# Minibinder variants against a bacterial histidine kinase domain protein

The target was a bacterial signal transduction histidine kinase dimerisation/phosphoacceptor domain-containing protein.

Target sequence: MATPQTPVTLTPEQVAELNEKLATTRHDINNNLSLIVAAVELLRRKPELAPRMIESISQQPDKIIAQMRAFSAEFEQTLGITKE

Starting binder sequence: SSEYVDIELTLRLDGRVAIVPVPGVDKSTAEFIQQLFKEISKIPPESEKEARDLLKIAATALGIAISSQPNRKITFEEAYKEAMDILKKGLGLN

The predicted pose of the binder on its target:
Amino acid sequence: MATPQTPVTLTPEQVAELNEKLATTRHDINNNLSLIVAAVELLRRKPELAPRMIESISQQPDKIIAQMRAFSAEFEQTLGITKE
Amino acid sequence: SSEYVDIELTLRLDGRVAIVPVPGVDKSTAEFIQQLFKEISKIPPESEKEARDLLKIAATALGIAISSQPNRKITFEEAYKEAMDILKKGLGLN
Repeated sequence: MATPQTPVTLTPEQVAELNEKLATTRHDINNNLSLIVAAVELLRRKPELAPRMIESISQQPDKIIAQMRAFSAEFEQTLGITKE
Repeated sequence: SSEYVDIELTLRLDGRVAIVPVPGVDKSTAEFIQQLFKEISKIPPESEKEARDLLKIAATALGIAISSQPNRKITFEEAYKEAMDILKKGLGLN
């Protein structure tokens, strides 16, 4: 369980920066998900496109995982949790 | 990633063409968006509804491109609306 070892006090600036990073991370993840949805909608109409689109669709989950890991690392660093 | 490219998206739909320059798009997102525009442009719509659906897909992809630009702090809904307005203007629709 990733919890701080001692109480943590954050400055208002640290809280604002972390909130902005969280908002950016959510935004980027939603973009990747929306691209998957758009591609799937196109494939429903023209299934023969699948060979040309599968690689691009498959890359989106990897990007989402990377973005989540990047935020988790920053969150844990800010809170003094050393597991990354 | 941290790499950005300027792209030009071409949408061919229902005998009309929109050409949309989009600066500062995430490089790997740009490739996927260009692919979507290219594939949409190959589809002749079979009905007015299909044309509207294809336009919505294109607007979604363009909205993602706009929302990924550095220094853009807008929601996807706002980016989609901007994208739809851009595409309709480019296609000569009102």

All structures and changes in binding described here were computed, and none was measured.

## 1. Ser2 to Lys

With Ser2 changed to Lys, the binder was predicted to hold the target far more avidly than the starting design did. Ser2, in a loop at the binder's N terminus, had no lasting contact with the target. Lys2 formed a salt bridge with target Asp28, and its longer reach and positive charge probably explained the gain. This mutant became the reference, the design to be edited and compared against until something outranked it.

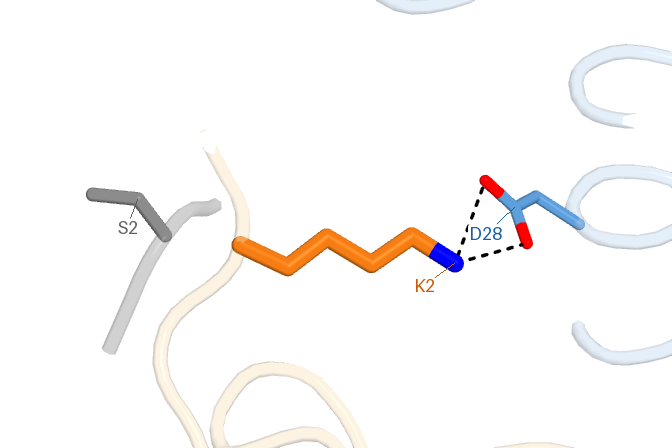
Ser2 to Lys beside target Asp28, with the old side chain in gray, the new one in orange and the target in blue. The close-ups each come from a single predicted structure, whose polar contacts are dashed; the text goes by what most predictions agree on, which may be fewer bonds.

## 2. Lys2 to His

Relative to the reference, the Lys2 to His mutant was predicted to bind worse. His2 still reached target Asp28, but through a hydrogen bond in place of the salt bridge. Histidine is shorter than lysine and mostly uncharged near neutral pH, which likely made it a poorer partner for the carboxylate. Lys2 was kept.

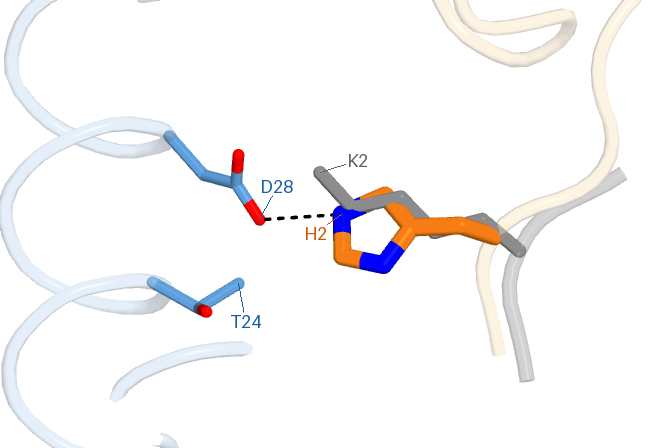
Lys2 to His, with target Thr24 and Asp28.

## 3. Leu54 to Val

Changing Leu54 to Val in the binder's second helix was expected to lower affinity. Leu54 only grazed target Leu42, and Val54 only grazed target Lys46. Elsewhere, binder Glu39 gained packing against target Met53, while binder Ile43 gained a backbone hydrogen bond to target Lys46 and contact with Glu48. These contacts did not explain the decline, though valine's lower helix propensity may have contributed. Leu54 stayed.

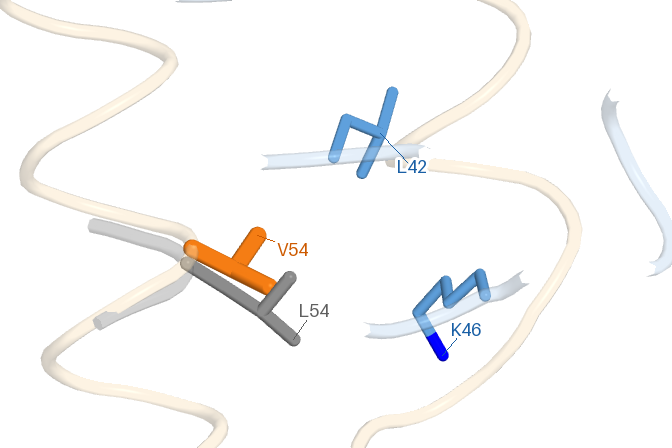
Leu54 to Val, with target Leu42 and Lys46.

## 4. Thr29 to Gln and Ile64 to Val

By the model's reckoning, the mutant combining Thr29 to Gln with Ile64 to Val was a stronger binder than the reference. In the first helix, Gln29 kept threonine's packing against target Leu35 and added a hydrogen bond to target Asn32. In the second, the smaller Val64 still met target Asn31 and Leu35 but gave up Ser34, which binder Thr60 and Phe76 now contacted. Neither edit could be credited alone, and both entered the new reference.

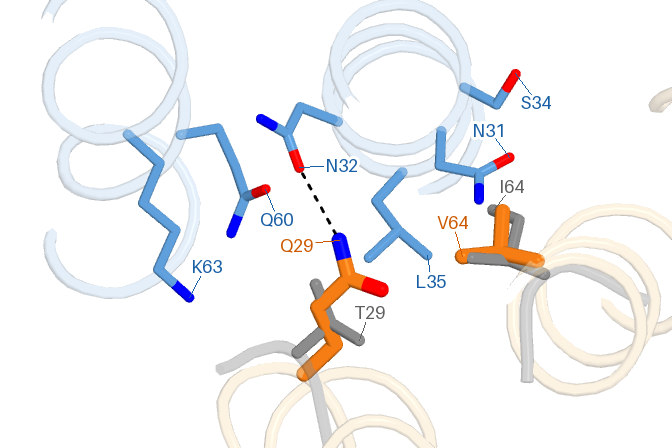
Thr29 to Gln and Ile64 to Val, with target residues including Asn31, Asn32, Ser34 and Leu35.

## 5. Glu50 to Tyr and Ser67 to Tyr

The predicted binding outlook for Glu50 to Tyr together with Ser67 to Tyr was strongly negative. In the reference's second helix, Glu50 brushed target Arg45, while Ser67 made a backbone hydrogen bond to target His27 and another hydrogen bond to Asn31. The mutant could not be placed reliably on the target, so its contacts were unknown. Either bulky ring might have been responsible, and both edits were dropped.

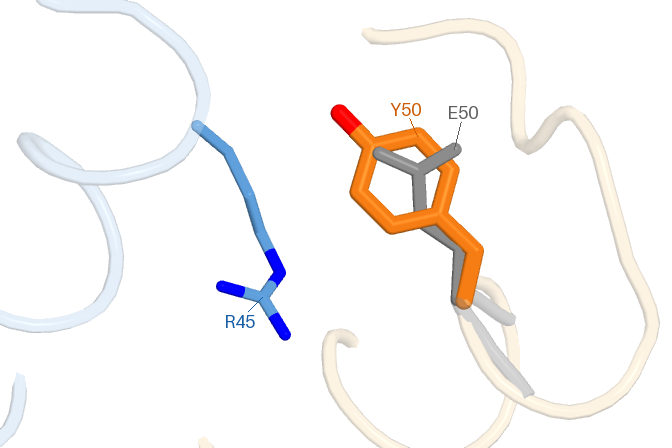
Glu50 to Tyr near target Arg45, with the mutant laid onto the earlier design's pose.

## 6. Ser67 to Gln

With Ser67 changed to Gln, the binder was predicted to engage the target much as before. Serine's hydrogen bonds to target His27 and Asn31 gave way to glancing contact with both residues. Those bonds therefore seemed to contribute little, as can happen when water is an equally good partner. The reference kept Ser67.

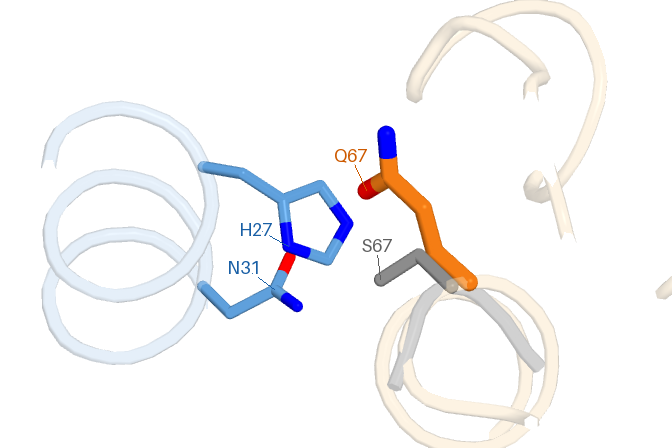
Ser67 to Gln, with target His27 and Asn31.

## 7. Gln29 to Leu

Compared with the reference, Gln29 to Leu gave better predicted binding. Leu29 lost the hydrogen bond to target Asn32 but still lay against target Leu35. Binder Val64 also picked up target Ser34, and binder Ser67 added a hydrogen bond to target His27. A nonpolar neighbor for Leu35 was plausibly worth more than glutamine's polar contact. Leu29 was carried forward in the new reference, alongside Lys2 and Val64.

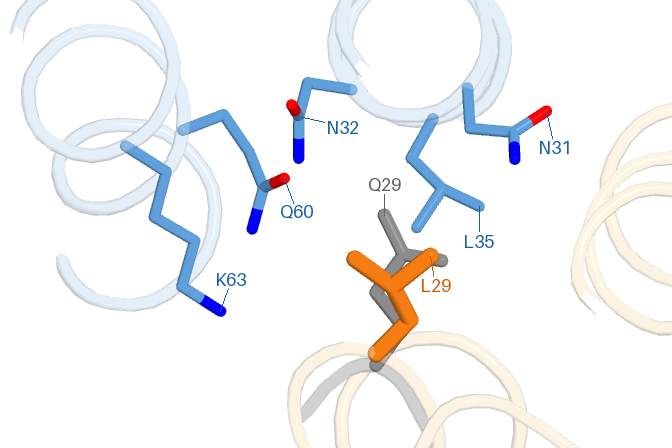
Gln29 to Leu, with target Asn31, Asn32, Leu35, Gln60 and Lys63.

## 8. Ser28 to Trp

Changing Ser28 to Trp in the binder's first helix was expected to lower affinity sharply. Ser28 made a backbone hydrogen bond to target Lys63, whereas Trp28 rested against that lysine. Binder Leu36 gained contact with target Leu35, but binder Thr60 lost target Ser34. The large ring may have cost a useful polar contact and shifted the seating of the helices. The edit was not kept.

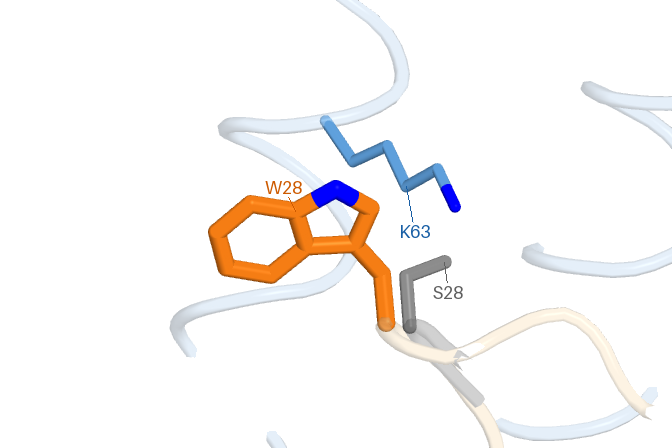
Ser28 to Trp beside target Lys63.

## 9. Val64 to Tyr

The model rated the Val64 to Tyr mutant a far weaker binder than the reference. Val64 nestled against target Asn31, Ser34 and Leu35, but no dependable arrangement of the complex emerged with tyrosine. This patch of target helix had accommodated both isoleucine and valine, so it probably lacked room for a long, rigid aromatic side chain. Val64 remained.

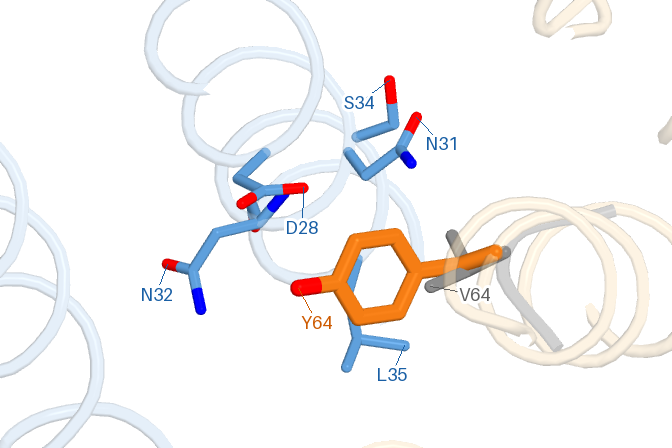
Val64 to Tyr, with target Asp28, Asn31, Asn32, Ser34 and Leu35.

## 10. Phe32 to Arg

For Phe32 to Arg, the computed binding outlook was very unfavorable. From the first helix, Phe32 packed against target Leu35, Ala39, Ser56, Ile57 and Gln60. Arg32 retained only Leu35 and Gln60 as packing partners, while hydrogen bonding to target Asn32 and Gln60. Binder Gln35 also lost its hydrogen bond to target Ser56, and binder Leu36 lost target Met53. The new bonds apparently could not compensate for replacing the ring with a charge in a largely nonpolar site. Phe32 was retained.

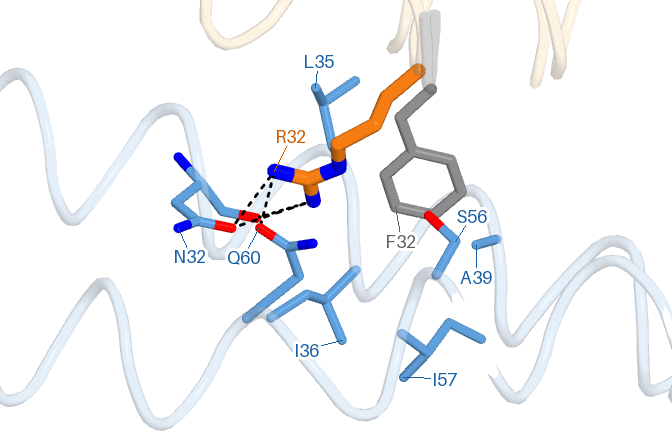
Phe32 to Arg, with target residues including Asn32, Leu35, Ala39, Ser56, Ile57 and Gln60.

## 11. Phe32 to Ser

With Phe32 changed to Ser, the binder was expected to hold the target less avidly. Of the ring's former partners, Ser32 reached only target Leu35, and the bond between binder Gln35 and target Ser56 was again lost. The penalty was smaller than for arginine, suggesting that underfilling this site cost less than inserting a long, charged side chain. The reference was unchanged.

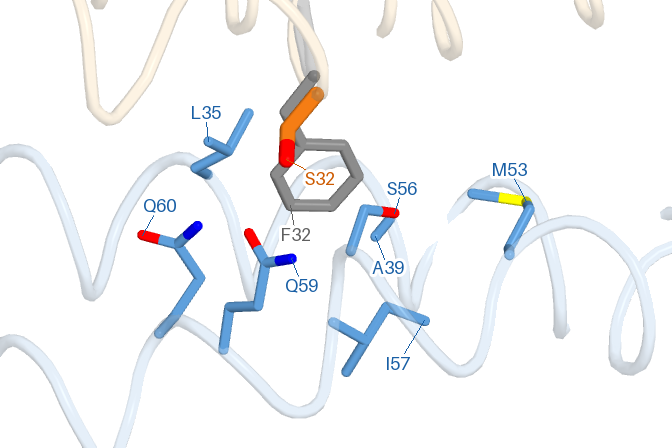
Phe32 to Ser, with target residues including Leu35, Ala39, Ser56, Ile57 and Gln60.

## 12. Lys2 to Ile and Ile43 to His

Against the reference, the mutant pairing Lys2 to Ile with Ile43 to His was predicted to bind far worse. Ile2 merely skimmed target Asp28, with no salt bridge. In the loop after the first helix, His43 kept isoleucine's packing against target Lys46 and added a backbone hydrogen bond to it, packing against target Leu49 and a hydrogen bond to Arg52. Binder Val64 lost target Ser34. The missing salt bridge was a likely cause, given the earlier edits at position 2, but the effect of His43 could not be separated. Neither edit was kept.

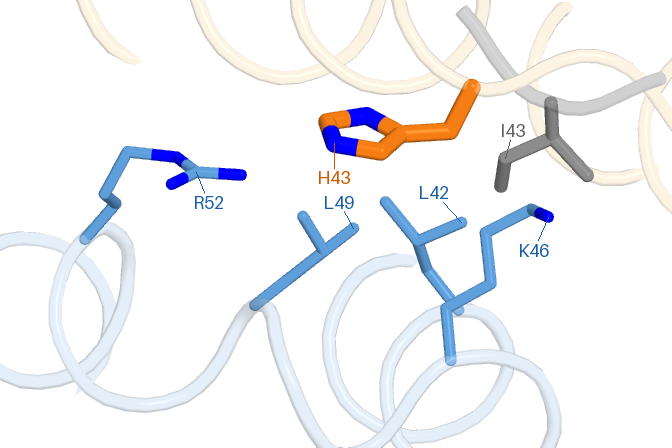
Ile43 to His, with target Leu42, Lys46, Leu49 and Arg52.

## 13. Pro44 to Glu

Changing Pro44 to Glu in the binder was expected to leave affinity essentially intact. Neither residue made persistent contact with the target from this loop position, and the loop apparently tolerated both the added charge and the loss of proline's rigidity. Pro44 stayed in the reference.

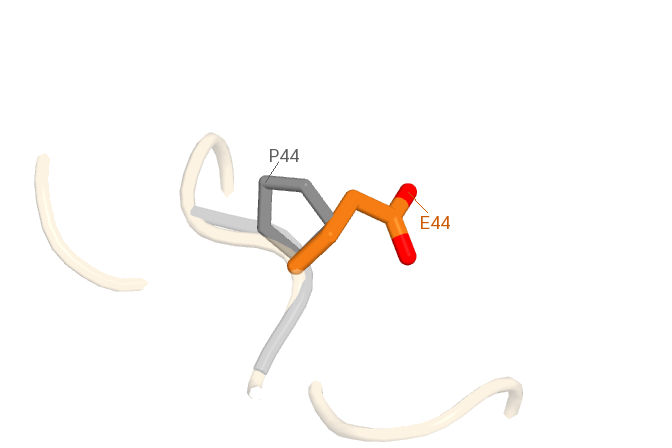
Pro44 to Glu, with no target residue close enough to be drawn.

## 14. Glu50 to Asp and Ser68 to Thr

As modelled, the mutant carrying Glu50 to Asp and Ser68 to Thr was a weaker binder than the reference. In this reference Glu50 formed a salt bridge with target Lys46, which Asp50 preserved. Position 68 only brushed target Asn31 with either side chain, and binder Val64 lost contact with target Ser34. These small differences offered little explanation, although both new residues tend to suit a helix less well than those they replaced. Both edits were left behind.

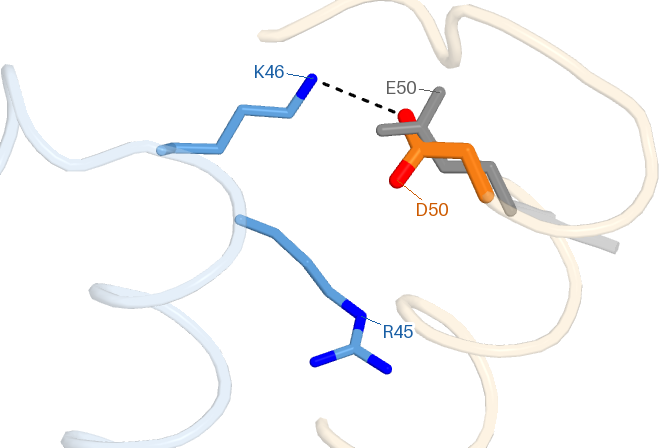
Glu50 to Asp, with target Arg45 and Lys46.

## 15. Leu36 to Val

The predicted binding outlook for Leu36 to Val was negative. Leu36, a helical turn from binder Phe32, packed against target Ala39 and Met53. Val36 made only faint contact with target Leu42 and Met53, so it was probably too short to cover this nonpolar surface. Leu36 was kept.

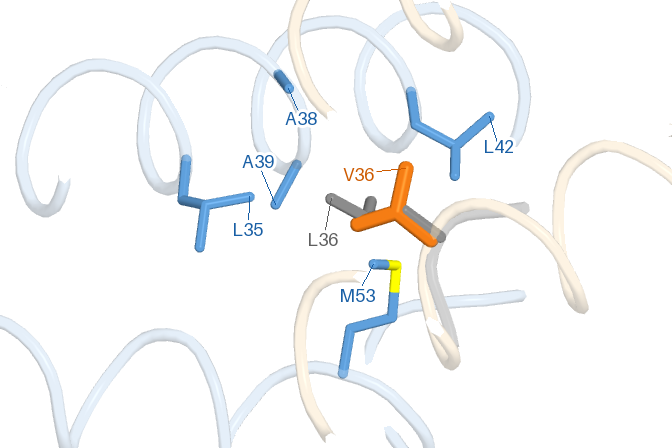
Leu36 to Val, with target Leu35, Ala38, Ala39, Leu42 and Met53.

## 16. Glu39 to Lys

With Glu39 changed to Lys, the binder was predicted to bind far less avidly. Glu39, in the first helix, lay against target Leu49 and Arg52 and formed a salt bridge with the arginine. The mutant's position on the target was uncertain. Reversing the charge presumably turned attraction into repulsion, especially with binder Lys42 already close to Arg52. Glu39 remained.

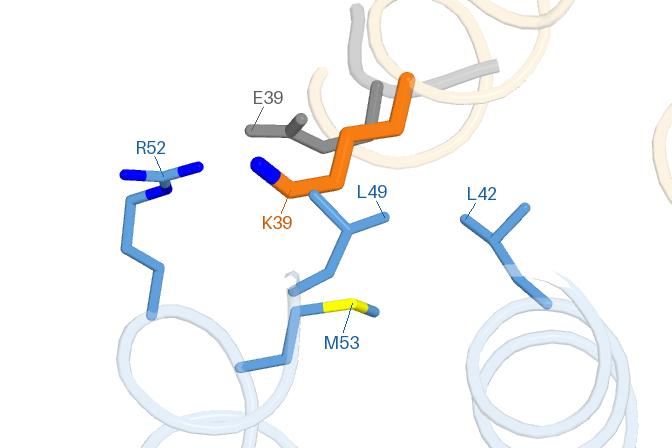
Glu39 to Lys, with target Leu42, Leu49, Arg52 and Met53.

## 17. Ile57 to Val and Phe76 to Gly

Relative to the reference, Ile57 to Val combined with Phe76 to Gly gave about the same predicted binding. In the second helix, Ile57 contacted target Ala38, Glu41 and Leu42, of which Val57 kept only Ala38. In the third, Gly76 lost phenylalanine's contact with target Ser34. These contacts appeared dispensable, at least when removed together. Neither edit was adopted.

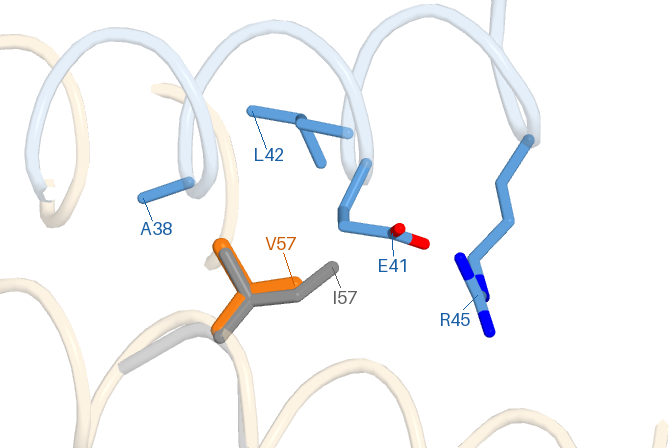
Ile57 to Val, with target Ala38, Glu41, Leu42 and Arg45.

## 18. Glu50 to Phe

Changing Glu50 to Phe in the binder was expected to reduce affinity greatly. The edit removed the carboxylate that paired with target Lys46, and no trustworthy model of the complex resulted. A bulky, uncharged ring probably suited the surface around target Arg45 and Lys46 poorly. This also suggested that Tyr50 could have contributed to the decline of mutant 5. Glu50 was retained.

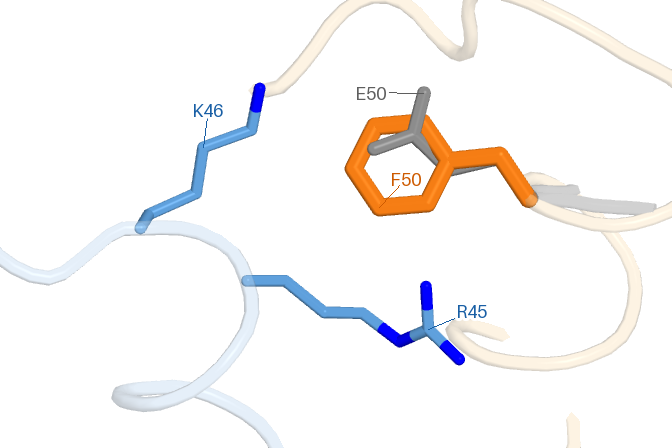
Glu50 to Phe near target Arg45 and Lys46, with the mutant laid onto the earlier design's pose.

## 19. Glu8 to Lys

By the model's estimate, the Glu8 to Lys mutant was about as good a binder as the reference. Position 8, in the binder's first strand, had no stable contact with the target before or after. Unlike the reversal at position 39, this one broke no salt bridge to the target, which probably explained its tolerance. Glu8 stayed.

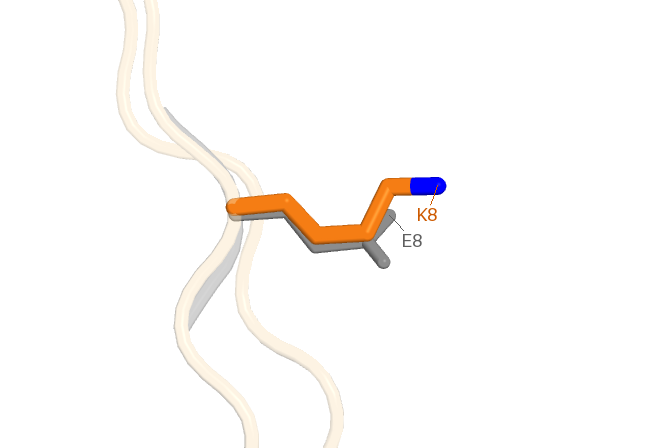
Glu8 to Lys, with no target residue near enough to be shown.

## Final design and what the predictions favored

The best design overall was mutant 7, whose predicted binding was far better than that of the starting design and whose interface was modelled with confidence. It differed from the start by Ser2 to Lys, Thr29 to Leu and Ile64 to Val, the last of which was never assessed alone.

Final binder sequence: SKEYVDIELTLRLDGRVAIVPVPGVDKSLAEFIQQLFKEISKIPPESEKEARDLLKIAATALGVAISSQPNRKITFEEAYKEAMDILKKGLGLN

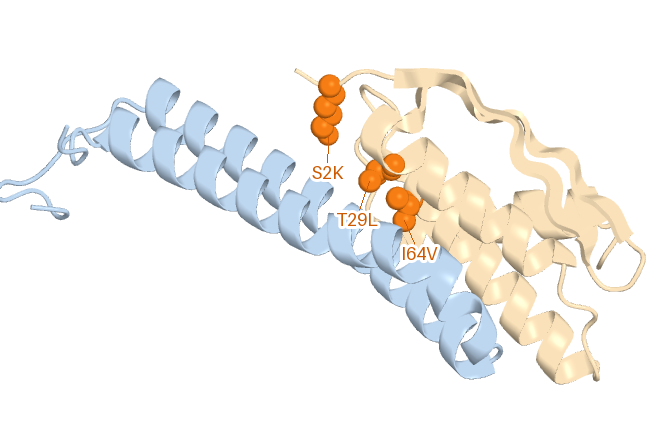
The final complex, with the target in pale blue, the binder in pale orange and the side chains that differ from the start as orange spheres.

The predictions favored a nonpolar face on the binder's first helix, with Leu29 against target Leu35, the Phe32 ring spanning target Leu35, Ala39 and Ile57, and Leu36 reaching target Ala39 and Met53. Around this face they favored complementary charges: binder Lys2 for target Asp28, Glu39 for target Arg52, and Glu50 for target Lys46. Binder Asp53 also paired with target Arg45, but was never varied. Compact side chains were preferred over aromatic ones at binder positions 28 (serine) and 64 (valine or isoleucine), while the edits tried at positions 8, 44, 57 and 76, and glutamine at 67, made little difference.

The changes to avoid in the binder, according to the predictions, were large aromatic rings at 28, 50 or 64, a charged or small polar residue at 32, valine in place of leucine at 36 or 54, loss of the positive charge at 2, and reversal of the negative charge at 39.